# Substitutions in an antibody Fv against HypA

A glutamate in a loop just beyond a helix is the landmark of this site on HypA, a hydrogenase maturation factor from Eubacteriales. The starting antibody Fv meets it with a salt bridge and hydrogen bonds.

Target (possibly a single domain): MHELSITEHLLEYCLTKAAEQNAVKIRSVRLCIGALKGIVPECIQTYLDLLAEGTIAEGMQVQAKILPLKIRCKDCGRNSEISSRQLFCPHCKGLHLQILSGKEFYIDSLEVDIDGNQSLTSDHGME

Starting Fv: VH: QVQLVESGPGLVQPSQSLSITCTVSGFPLTIYSVHWVRQSPGKGLEWLGVIDGDGDTYYNAAFISRLSITKDNSKSQVFFKMNSLQPNDTAVYYCDRENPFMRALLYWGQGTLVTVSA VL: DVLMTQSPLSLPVSLGDQASISCRSSQTLLDDYGSNYLEWYLQKPGQSPKLLIYKARWRLYGVPDRFSGSGSGTDFTLKISRVEAEDLGVYYCFQSLQYPHTFGGGTKLEIK

Backbone model:
């Protein structure tokens, strides 16, 4: 499945970044996902629960922020924020769109516990 | 809490068949692969084969002519059958659950000793 | 099949020593994406093997940091920085890159 492969790569990335910071546990990840990606954050969480077993990411929570689809209409020149299910200009109904945002997929931050007696409230350690 | 428990006959006569049942809990057999491994004094740890979530199998070539692995997803049971046992098949037999990210055998049963009389 | 060769076969130590165990594979264990599918197990007397290290270098959660895995391709090493009594037993390497999966012959870590 598409989300399974994404989740495998996400997990490898998170483990690598946590190791660079000498983290002993990964608590959560904040993802920014463009509206055009069609990625279901709940599927990522489900696959992560399966894959992270036995790693320092076991029990890691996914916090997803959906970034809006913003376009410039090539037919009328106006900018709009639109739904990913309504791929037309809301002003002129034109179909020739330049995508300004909505294709993103990235990690915004990791919340980790750092070795050396740090509190479980340590956050933003991996931005 | 993931658990695997092997149940086998203990003693087998030469040339007879071995049947072991692996009863699992804490995970669905429709998703996770279950592997079989044995351990003998002469040969150490040997990987015997696997059944995946779809029910597809792969057998170690050394055993393929006499090994069959099947399962019943609804009963959470995996069945191991090996024909034509000889004294050098005496070993502890394990069933193991894979972690698909690691491809490692993360959970092991306690094992069941199978002795083939001389 | 991928042959897995461990050395030494027996490693006598005093408590507190550093220990180093080698595993070599007859073929690369590195996949197309840069991961080495090499695992290390410890089997204590009377117990099933237990996973310590996955993908050559990653400790299973809860494994003490005195254990470290290293290496790539065909040559791998497990190190124990300060051997404790609970570390005694037989260590096995295992390749999970391809079927059939194969184990090394084992290295017995024991007291001098």
């Amino acid at each position: 499945m598409h989300e399974l492969s994404i989740t495998e790569h996400l997990l490898e990335y998170c483990l690598t970044k946590a190791a660079e910071q000498n983290a002993v546990k990964i608590r959560s990840v904040r993802l920014c996902i463009g509206a055009l990606k069609g990625i279901v954050p709940e599927c990522i969480q489900t696959y992560l629960d399966l894959l992270a077993e036995g790693t320092i990411a076991e029990g890691m929570q996914v916090q997803a922020k959906i970034l809006p689809l913003k376009i410039r209409c090539k037919d009328c020149g106006r900018n709009s924020e639109i739904s990913s299910r309504q791929l037309f200009c809301p002003h002129c109904k034109g179909l020739h769109l330049q995508i300004l945002s909505g294709k993103e997929f990235y990690i915004d931050s990791l919340e980790v516990d750092i070795d050396g007696n740090q509190s479980l409230t340590s956050d933003h350690g991996m931005e | 809490q993931v658990q695997l428990v092997e149940s086998g006959p203990g003693l087998v006569q030469p040339s007879q068949s071995l049947s072991i049942t692996c009863t699992v809990s804490g995970f669905p057999l429709t998703i996770y692969s279950v592997h079989w491994v044995r351990q003998s004094p002469g040969k150490g740890l040997e990987w015997l084969g696997v059944i995946d979530g779809d029910g597809d199998t792969y057998y170690n070539a050394a055993f393929i002519s006499r090994l069959s692995i099947t399962k019943d997803n609804s009963k959470s049971q995996v069945f191991f059958k090996m024909n034509s046992l000889q004294p050098n098949d005496t070993a502890v037999y394990y069933c193991d659950r894979e972690n698909p990210f690691m491809r490692a055998l993360l959970y092991w049963g306690q094992g069941t000793l199978v002795t083939v009389s001389a | 099949d991928v042959l897995m060769t461990q050395s030494p076969l027996s490693l006598p130590v005093s408590l507190g020593d550093q220990a180093s165990i080698s595993c070599r594979s007859s073929q690369t264990l590195l996949d197309d994406y840069g991961s080495n599918y090499l695992e290390w197990y410890l089997q204590k007397p009377g117990q099933s093997p237990k996973l310590l290290i996955y993908k050559a270098r990653w400790r299973l959660y809860g494994v003490p940091d005195r254990f470290s895995g290293s290496g790539s391709g065909t040559d791998f090493t497990l190190k124990i920085s300060r051997v404790e009594a609970e570390d005694l037993g037989v260590y096995y390497c295992f390749q999970s890159l391809q079927y059939p999966h194969t184990f090394g012959g084992g290295t017995k870590l024991e007291i001098k």

H: and L: mark the heavy and light chains, each numbered sequentially, and unprefixed residues are the target's. Every structure and binding verdict here comes from modelling, not measurement. Each step alters the reference, meaning the best design so far.

## Step 1: H:Y32M

H:Y32, in CDR-H1, rests against L50. Is binding diminished in the H:Y32M variant?

Prediction: No, it is enhanced, and this variant becomes the reference. Methionine keeps the L50 contact, and its flexible, nonpolar chain may fit a leucine better. H:I31 reaches Y47 and H:N99 adds a hydrogen bond to the L51 backbone, while H:Y107 loses its bond to E53 and L:W58 leaves L15 and T16.

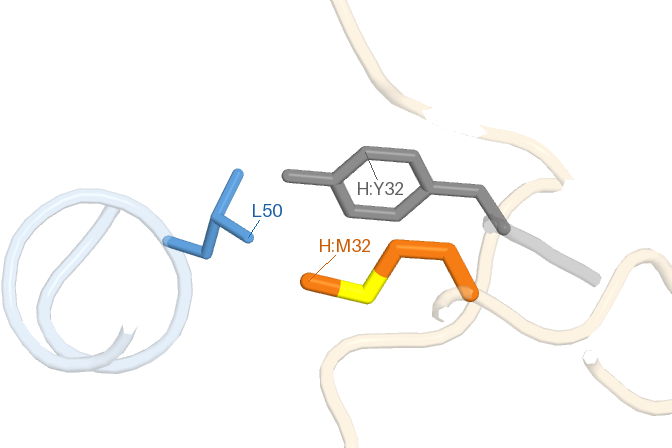
H:Y32M beside L50, with the old side chain gray, the new one orange and target residues blue. The close-ups each come from a single predicted structure, whose polar contacts are dashed; the text goes by what most predictions agree on, which may be fewer bonds.

## Step 2: H:F101W

H:F101, in CDR-H3, nestles among L11, E12, L15 and L51. How would you characterise the impact of H:F101W on the bound state?

Prediction: It is greatly destabilised. No reliable pose emerges, perhaps because the double ring is too wide for this space between helices.

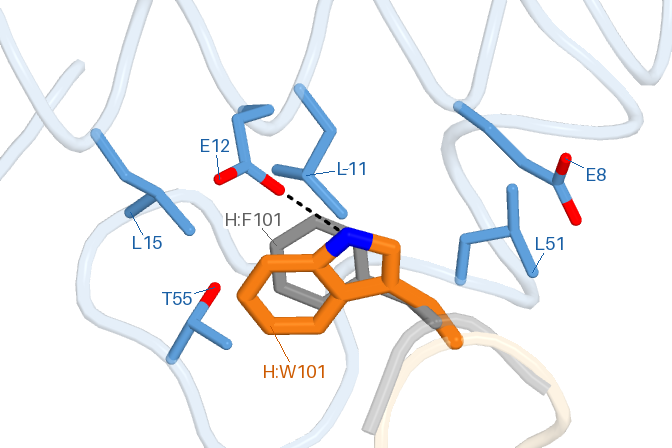
H:F101W with E8, L11, E12, L15, L51 and T55.

## Step 3: H:Y32M background, L:Y54L

The framework residue L:Y54 grazes L15 and T55. Does L:Y54L make the Fv a weaker binder?

Prediction: Yes, far weaker, with no dependable pose. Such light contacts do not explain the loss; the ring may support neighbouring binder loops.

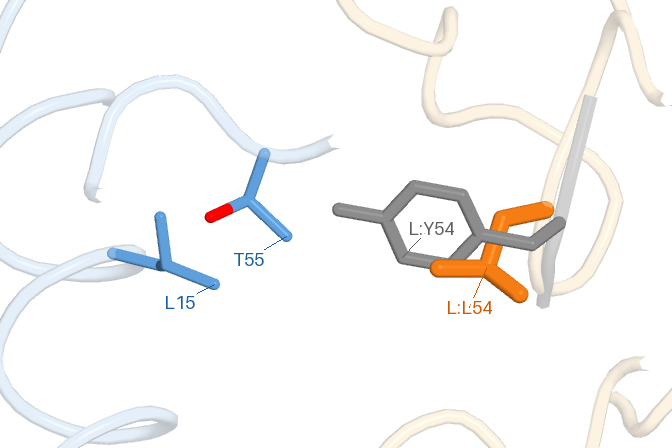
L:Y54L overlaid on the reference pose, near L15 and T55.

## Step 4: L:L60N

L:L60, in CDR-L2, lies against G54. Is binding diminished in the L:L60N variant?

Prediction: Yes, severely, and the model cannot place the Fv with confidence. An amide of roughly leucine's size may shed water here without finding hydrogen-bond partners.

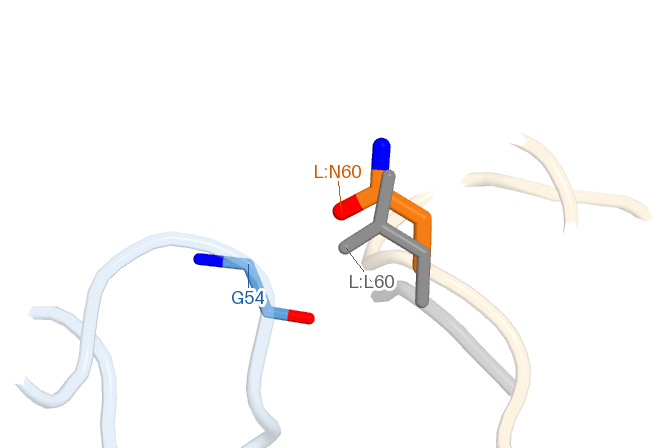
L:L60N beside G54.

## Step 5: H:F101Y

H:F101 touches three target leucines and E12. What does H:F101Y do to the bound state?

Prediction: It is essentially unaltered, so the reference stays. Tyrosine keeps those contacts and hydrogen-bonds to E12, which also gains a salt bridge with L:K55. The new bonds may only repay the cost of taking polar groups out of water.

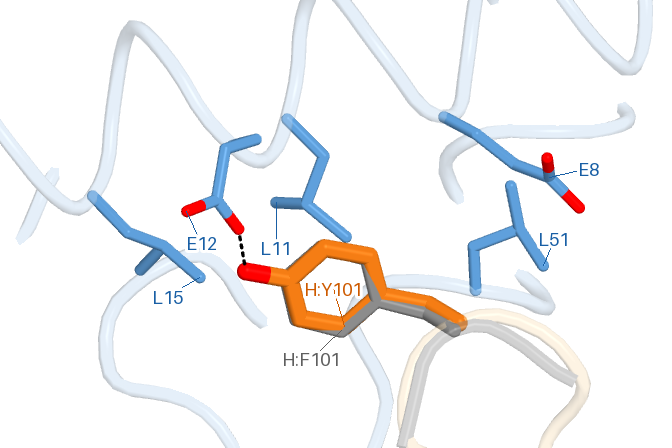
H:F101Y with E8, L11, E12, L15 and L51.

## Step 6: H:F101I

H:F101 lays a flat ring against L11, E12, L15 and L51. Does H:F101I make a weaker binder?

Prediction: Yes, much weaker, leaving no credible pose. Isoleucine is hydrophobic too, but is probably too short and branched to fill the ring's place.

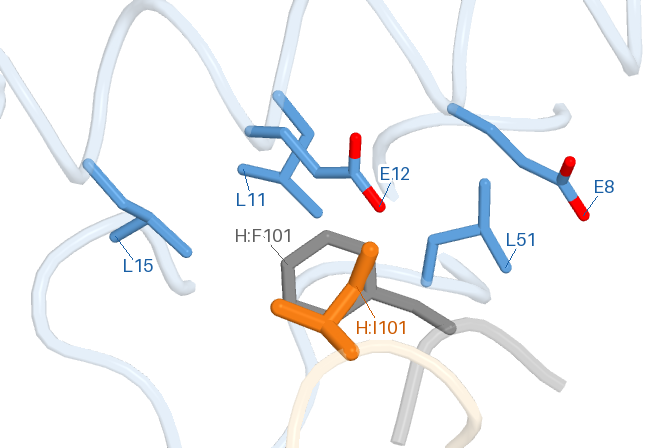
H:F101I with E8, L11, E12, L15 and L51.

## Step 7: L:L60G

L:L60 contacts only G54. Is binding diminished when L:L60G removes its side chain?

Prediction: No, it is about the same, and the reference stands. Glycine just brushes G54, H:L106 gains a contact there, and H:I31 leaves Y47. The leucine side chain seems dispensable.

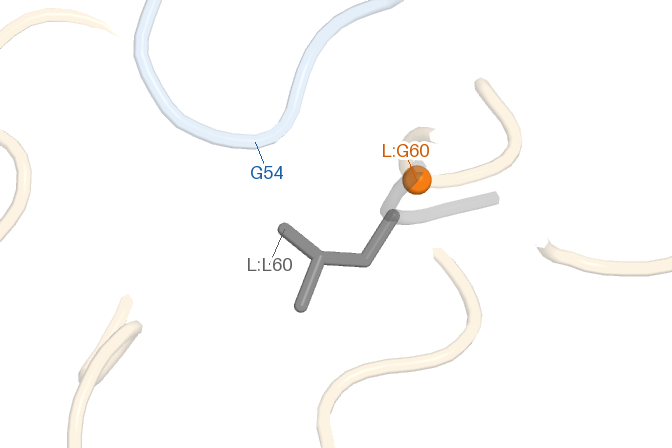
L:L60G beside G54.

## Step 8: H:L106H

H:L106, in CDR-H3, leans on E53. How would you characterise the impact of H:L106H?

Prediction: The bound state is strongly destabilised, and its geometry becomes uncertain. Histidine can pair with glutamate, but here a rigid, polar ring may disturb the packing around the H:R97 salt bridge to E53.

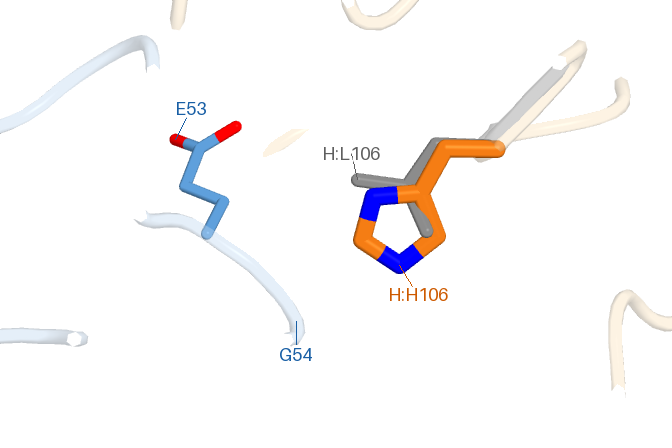
H:L106H with E53 and G54.

## Step 9: H:N99Y

H:N99, in CDR-H3, hydrogen-bonds to the backbone of L51 and E53. Does H:N99Y weaken the binder?

Prediction: Yes, drastically, with no trustworthy pose. A bulky phenol probably cannot reproduce the amide's bonds where this helix ends.

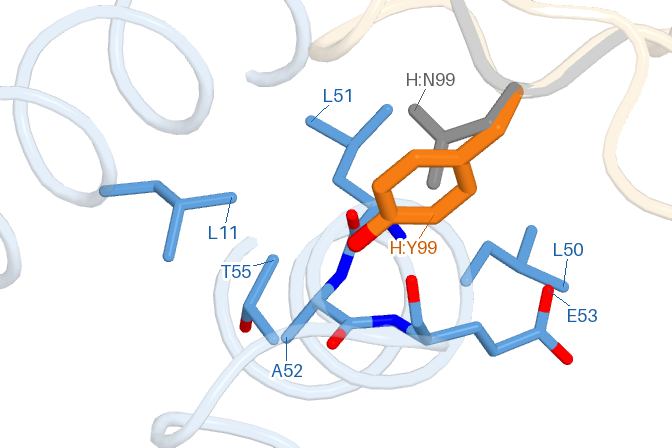
H:N99Y overlaid on the reference pose, with L11, L50 to E53, and T55.

## Step 10: L:L60W

L:L60 sits against the target loop at G54. Is binding diminished in the L:L60W variant?

Prediction: Yes, heavily. The model finds no convincing arrangement, plausibly because tryptophan crowds this close approach to the target's backbone.

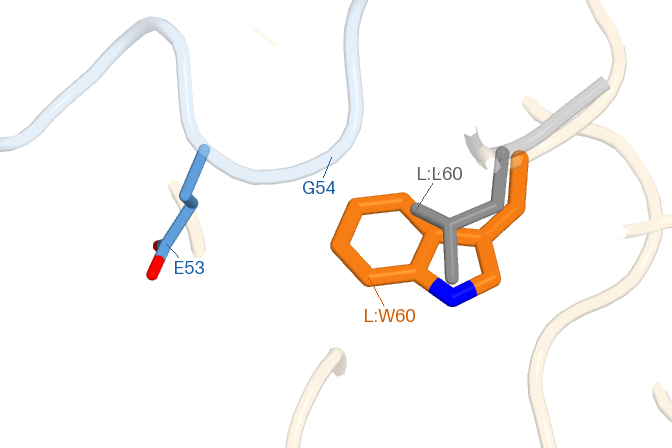
L:L60W with E53 and G54.

## Step 11: H:N99Q

The amide of H:N99 binds the main chain at L51 and E53. What is the impact of H:N99Q on the bound state?

Prediction: It is greatly stabilised, and H:N99Q joins H:Y32M in the reference. Glutamine keeps both backbone bonds. H:Y107 regains its bond to E53, L:S35 forms one to E12 and L:W58 returns to L15, though H:I31 loses Y47. The extra methylene may preserve the amide's grip while letting both chains settle better.

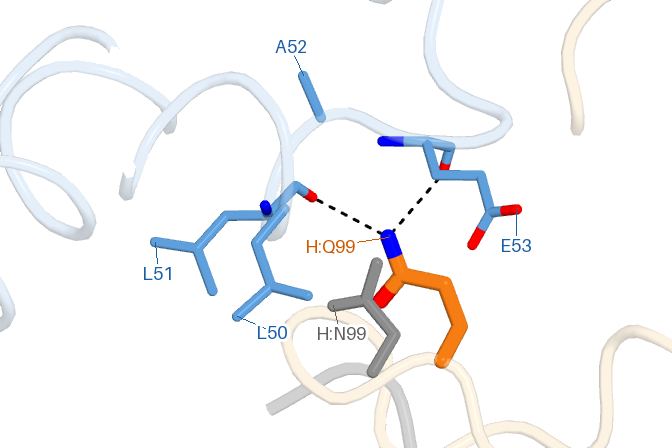
H:N99Q with L50, L51, A52 and E53.

## Step 12: L:Y54R

L:Y54 now rests on T55. Does L:Y54R make a weaker binder?

Prediction: Yes, far weaker, and no pose is well supported. Leucine and arginine both fare badly here, suggesting that the aromatic ring matters to the local fit.

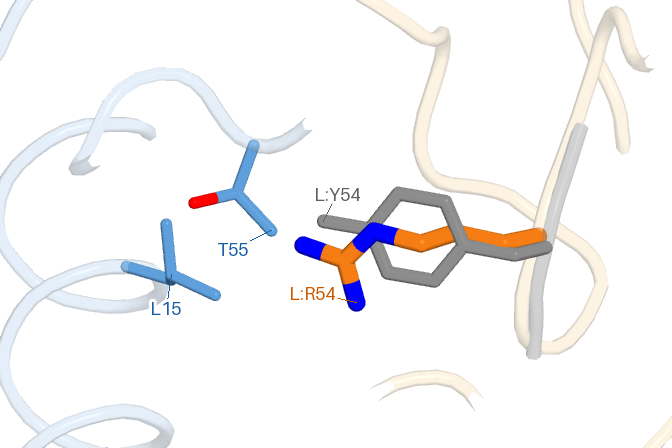
L:Y54R overlaid on the reference pose, near L15 and T55.

## Step 13: L:L60D

L:L60 still contacts G54. Is binding diminished in the L:L60D variant?

Prediction: Yes, sharply, without a reliable pose. Aspartate may suffer the same burial penalty as asparagine, and its charge could also repel nearby E53.

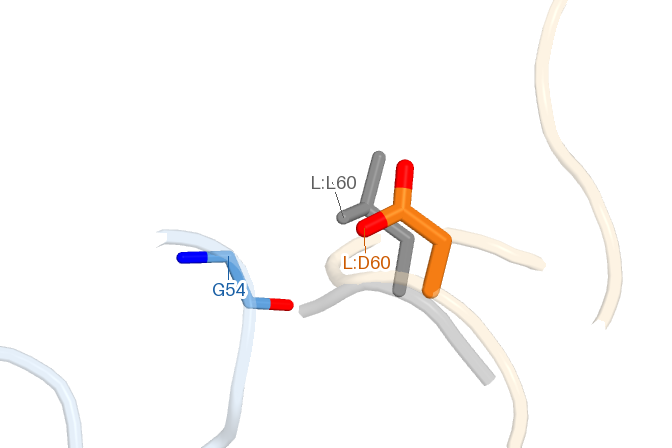
L:L60D beside G54.

## Step 14: L:W58F

L:W58, in CDR-L2, covers L15 and A19 on a target helix. How does L:W58F affect the bound state?

Prediction: It is stabilised, and the substitution is carried forward. Phenylalanine touches L15 and T16, and L:R57 gains a hydrogen bond to T16, while L:Y61 loses contact with T55. The smaller ring may let the loop sit closer to the helix.

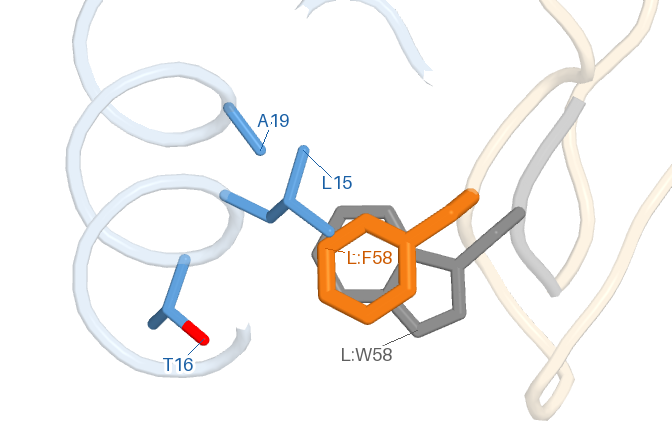
L:W58F with L15, T16 and A19.

## Step 15: L:S35F

L:S35, in CDR-L1, hydrogen-bonds to E12. Does L:S35F make a weaker binder?

Prediction: Yes, weaker. The ring lies against E12 but cannot donate a hydrogen bond, so the carboxylate probably misses its polar partner.

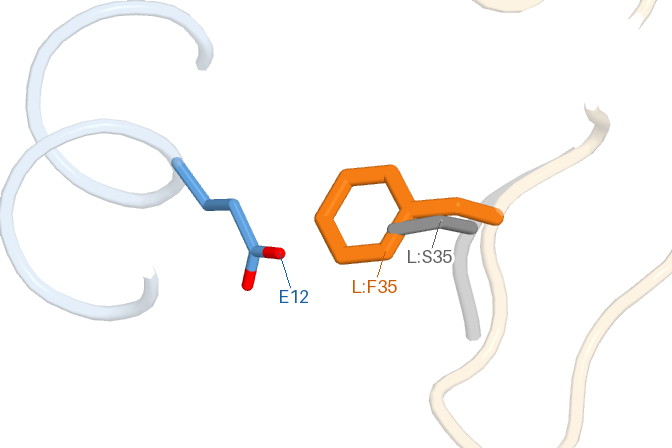
L:S35F beside E12.

## Step 16: L:L60S

L:L60 makes a nonpolar contact with G54. Is binding diminished in the L:L60S variant?

Prediction: No, it is roughly unchanged, and the reference is kept. Serine hydrogen-bonds to the G54 backbone and L:Y61 recovers T55. A small polar group apparently fits when it finds a partner, though without a net gain.

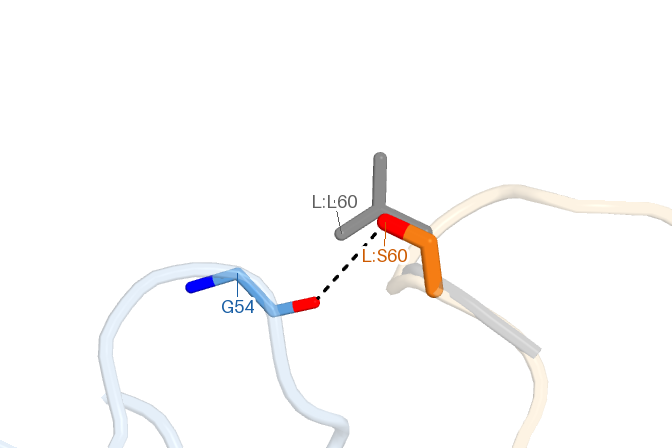
L:L60S beside G54.

## Step 17: H:F101T

H:F101 remains among L11, E12, L15 and L51. How would you characterise the impact of H:F101T?

Prediction: The bound state is greatly destabilised, with no secure pose. Short, polar threonine would likely leave the leucines uncovered.

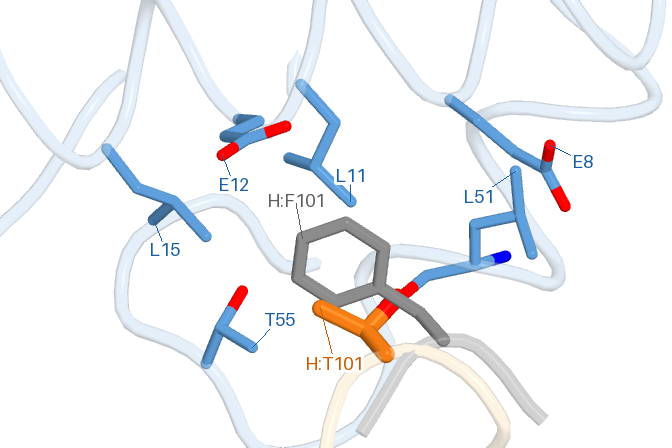
H:F101T with E8, L11, E12, L15, L51 and T55.

## The resulting design

The best design carries H:Y32M, H:N99Q and L:W58F. It is predicted to bind far better than the starting Fv, and its interface is modelled with confidence.

Final Fv: VH: QVQLVESGPGLVQPSQSLSITCTVSGFPLTIMSVHWVRQSPGKGLEWLGVIDGDGDTYYNAAFISRLSITKDNSKSQVFFKMNSLQPNDTAVYYCDREQPFMRALLYWGQGTLVTVSA VL: DVLMTQSPLSLPVSLGDQASISCRSSQTLLDDYGSNYLEWYLQKPGQSPKLLIYKARFRLYGVPDRFSGSGSGTDFTLKISRVEAEDLGVYYCFQSLQYPHTFGGGTKLEIK

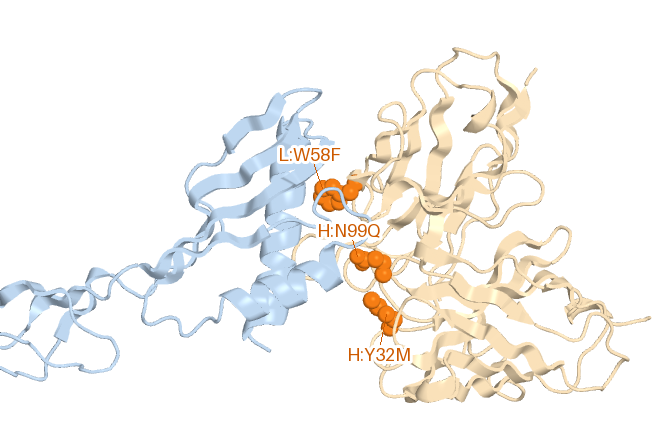
The whole final complex, with the target pale blue, the binder pale orange and the changed side chains as orange spheres.

## What this target wants

The predictions favor a single aromatic ring at H:101, against L11, E12, L15 and L51. Phenylalanine and tyrosine serve about equally, whereas tryptophan, isoleucine and threonine are best avoided. Nearby, they prefer methionine to tyrosine at H:32, against L50, and phenylalanine to tryptophan at L:58, against L15 and T16. At L:54 they favor keeping tyrosine over leucine or arginine.

At H:99 they favor an amide that bonds to the L51 and E53 backbone, with glutamine well ahead of asparagine and tyrosine far behind. The modelled E53 side chain is held by H:R97, H:Y107 and H:L106, where histidine is a poor replacement. E12 pairs with L:K55 and L:S35, whose hydroxyl is preferred to a phenyl ring. H:R97, H:Y107 and L:K55 remain untested, as does L:Y61, which bonds backbone to backbone with G54.

Beside G54, the predictions accept leucine, glycine or serine at L:60 and disfavor asparagine, aspartate and tryptophan. Overall, they favor modest changes in size that preserve the ring contacts and polar partners already in place.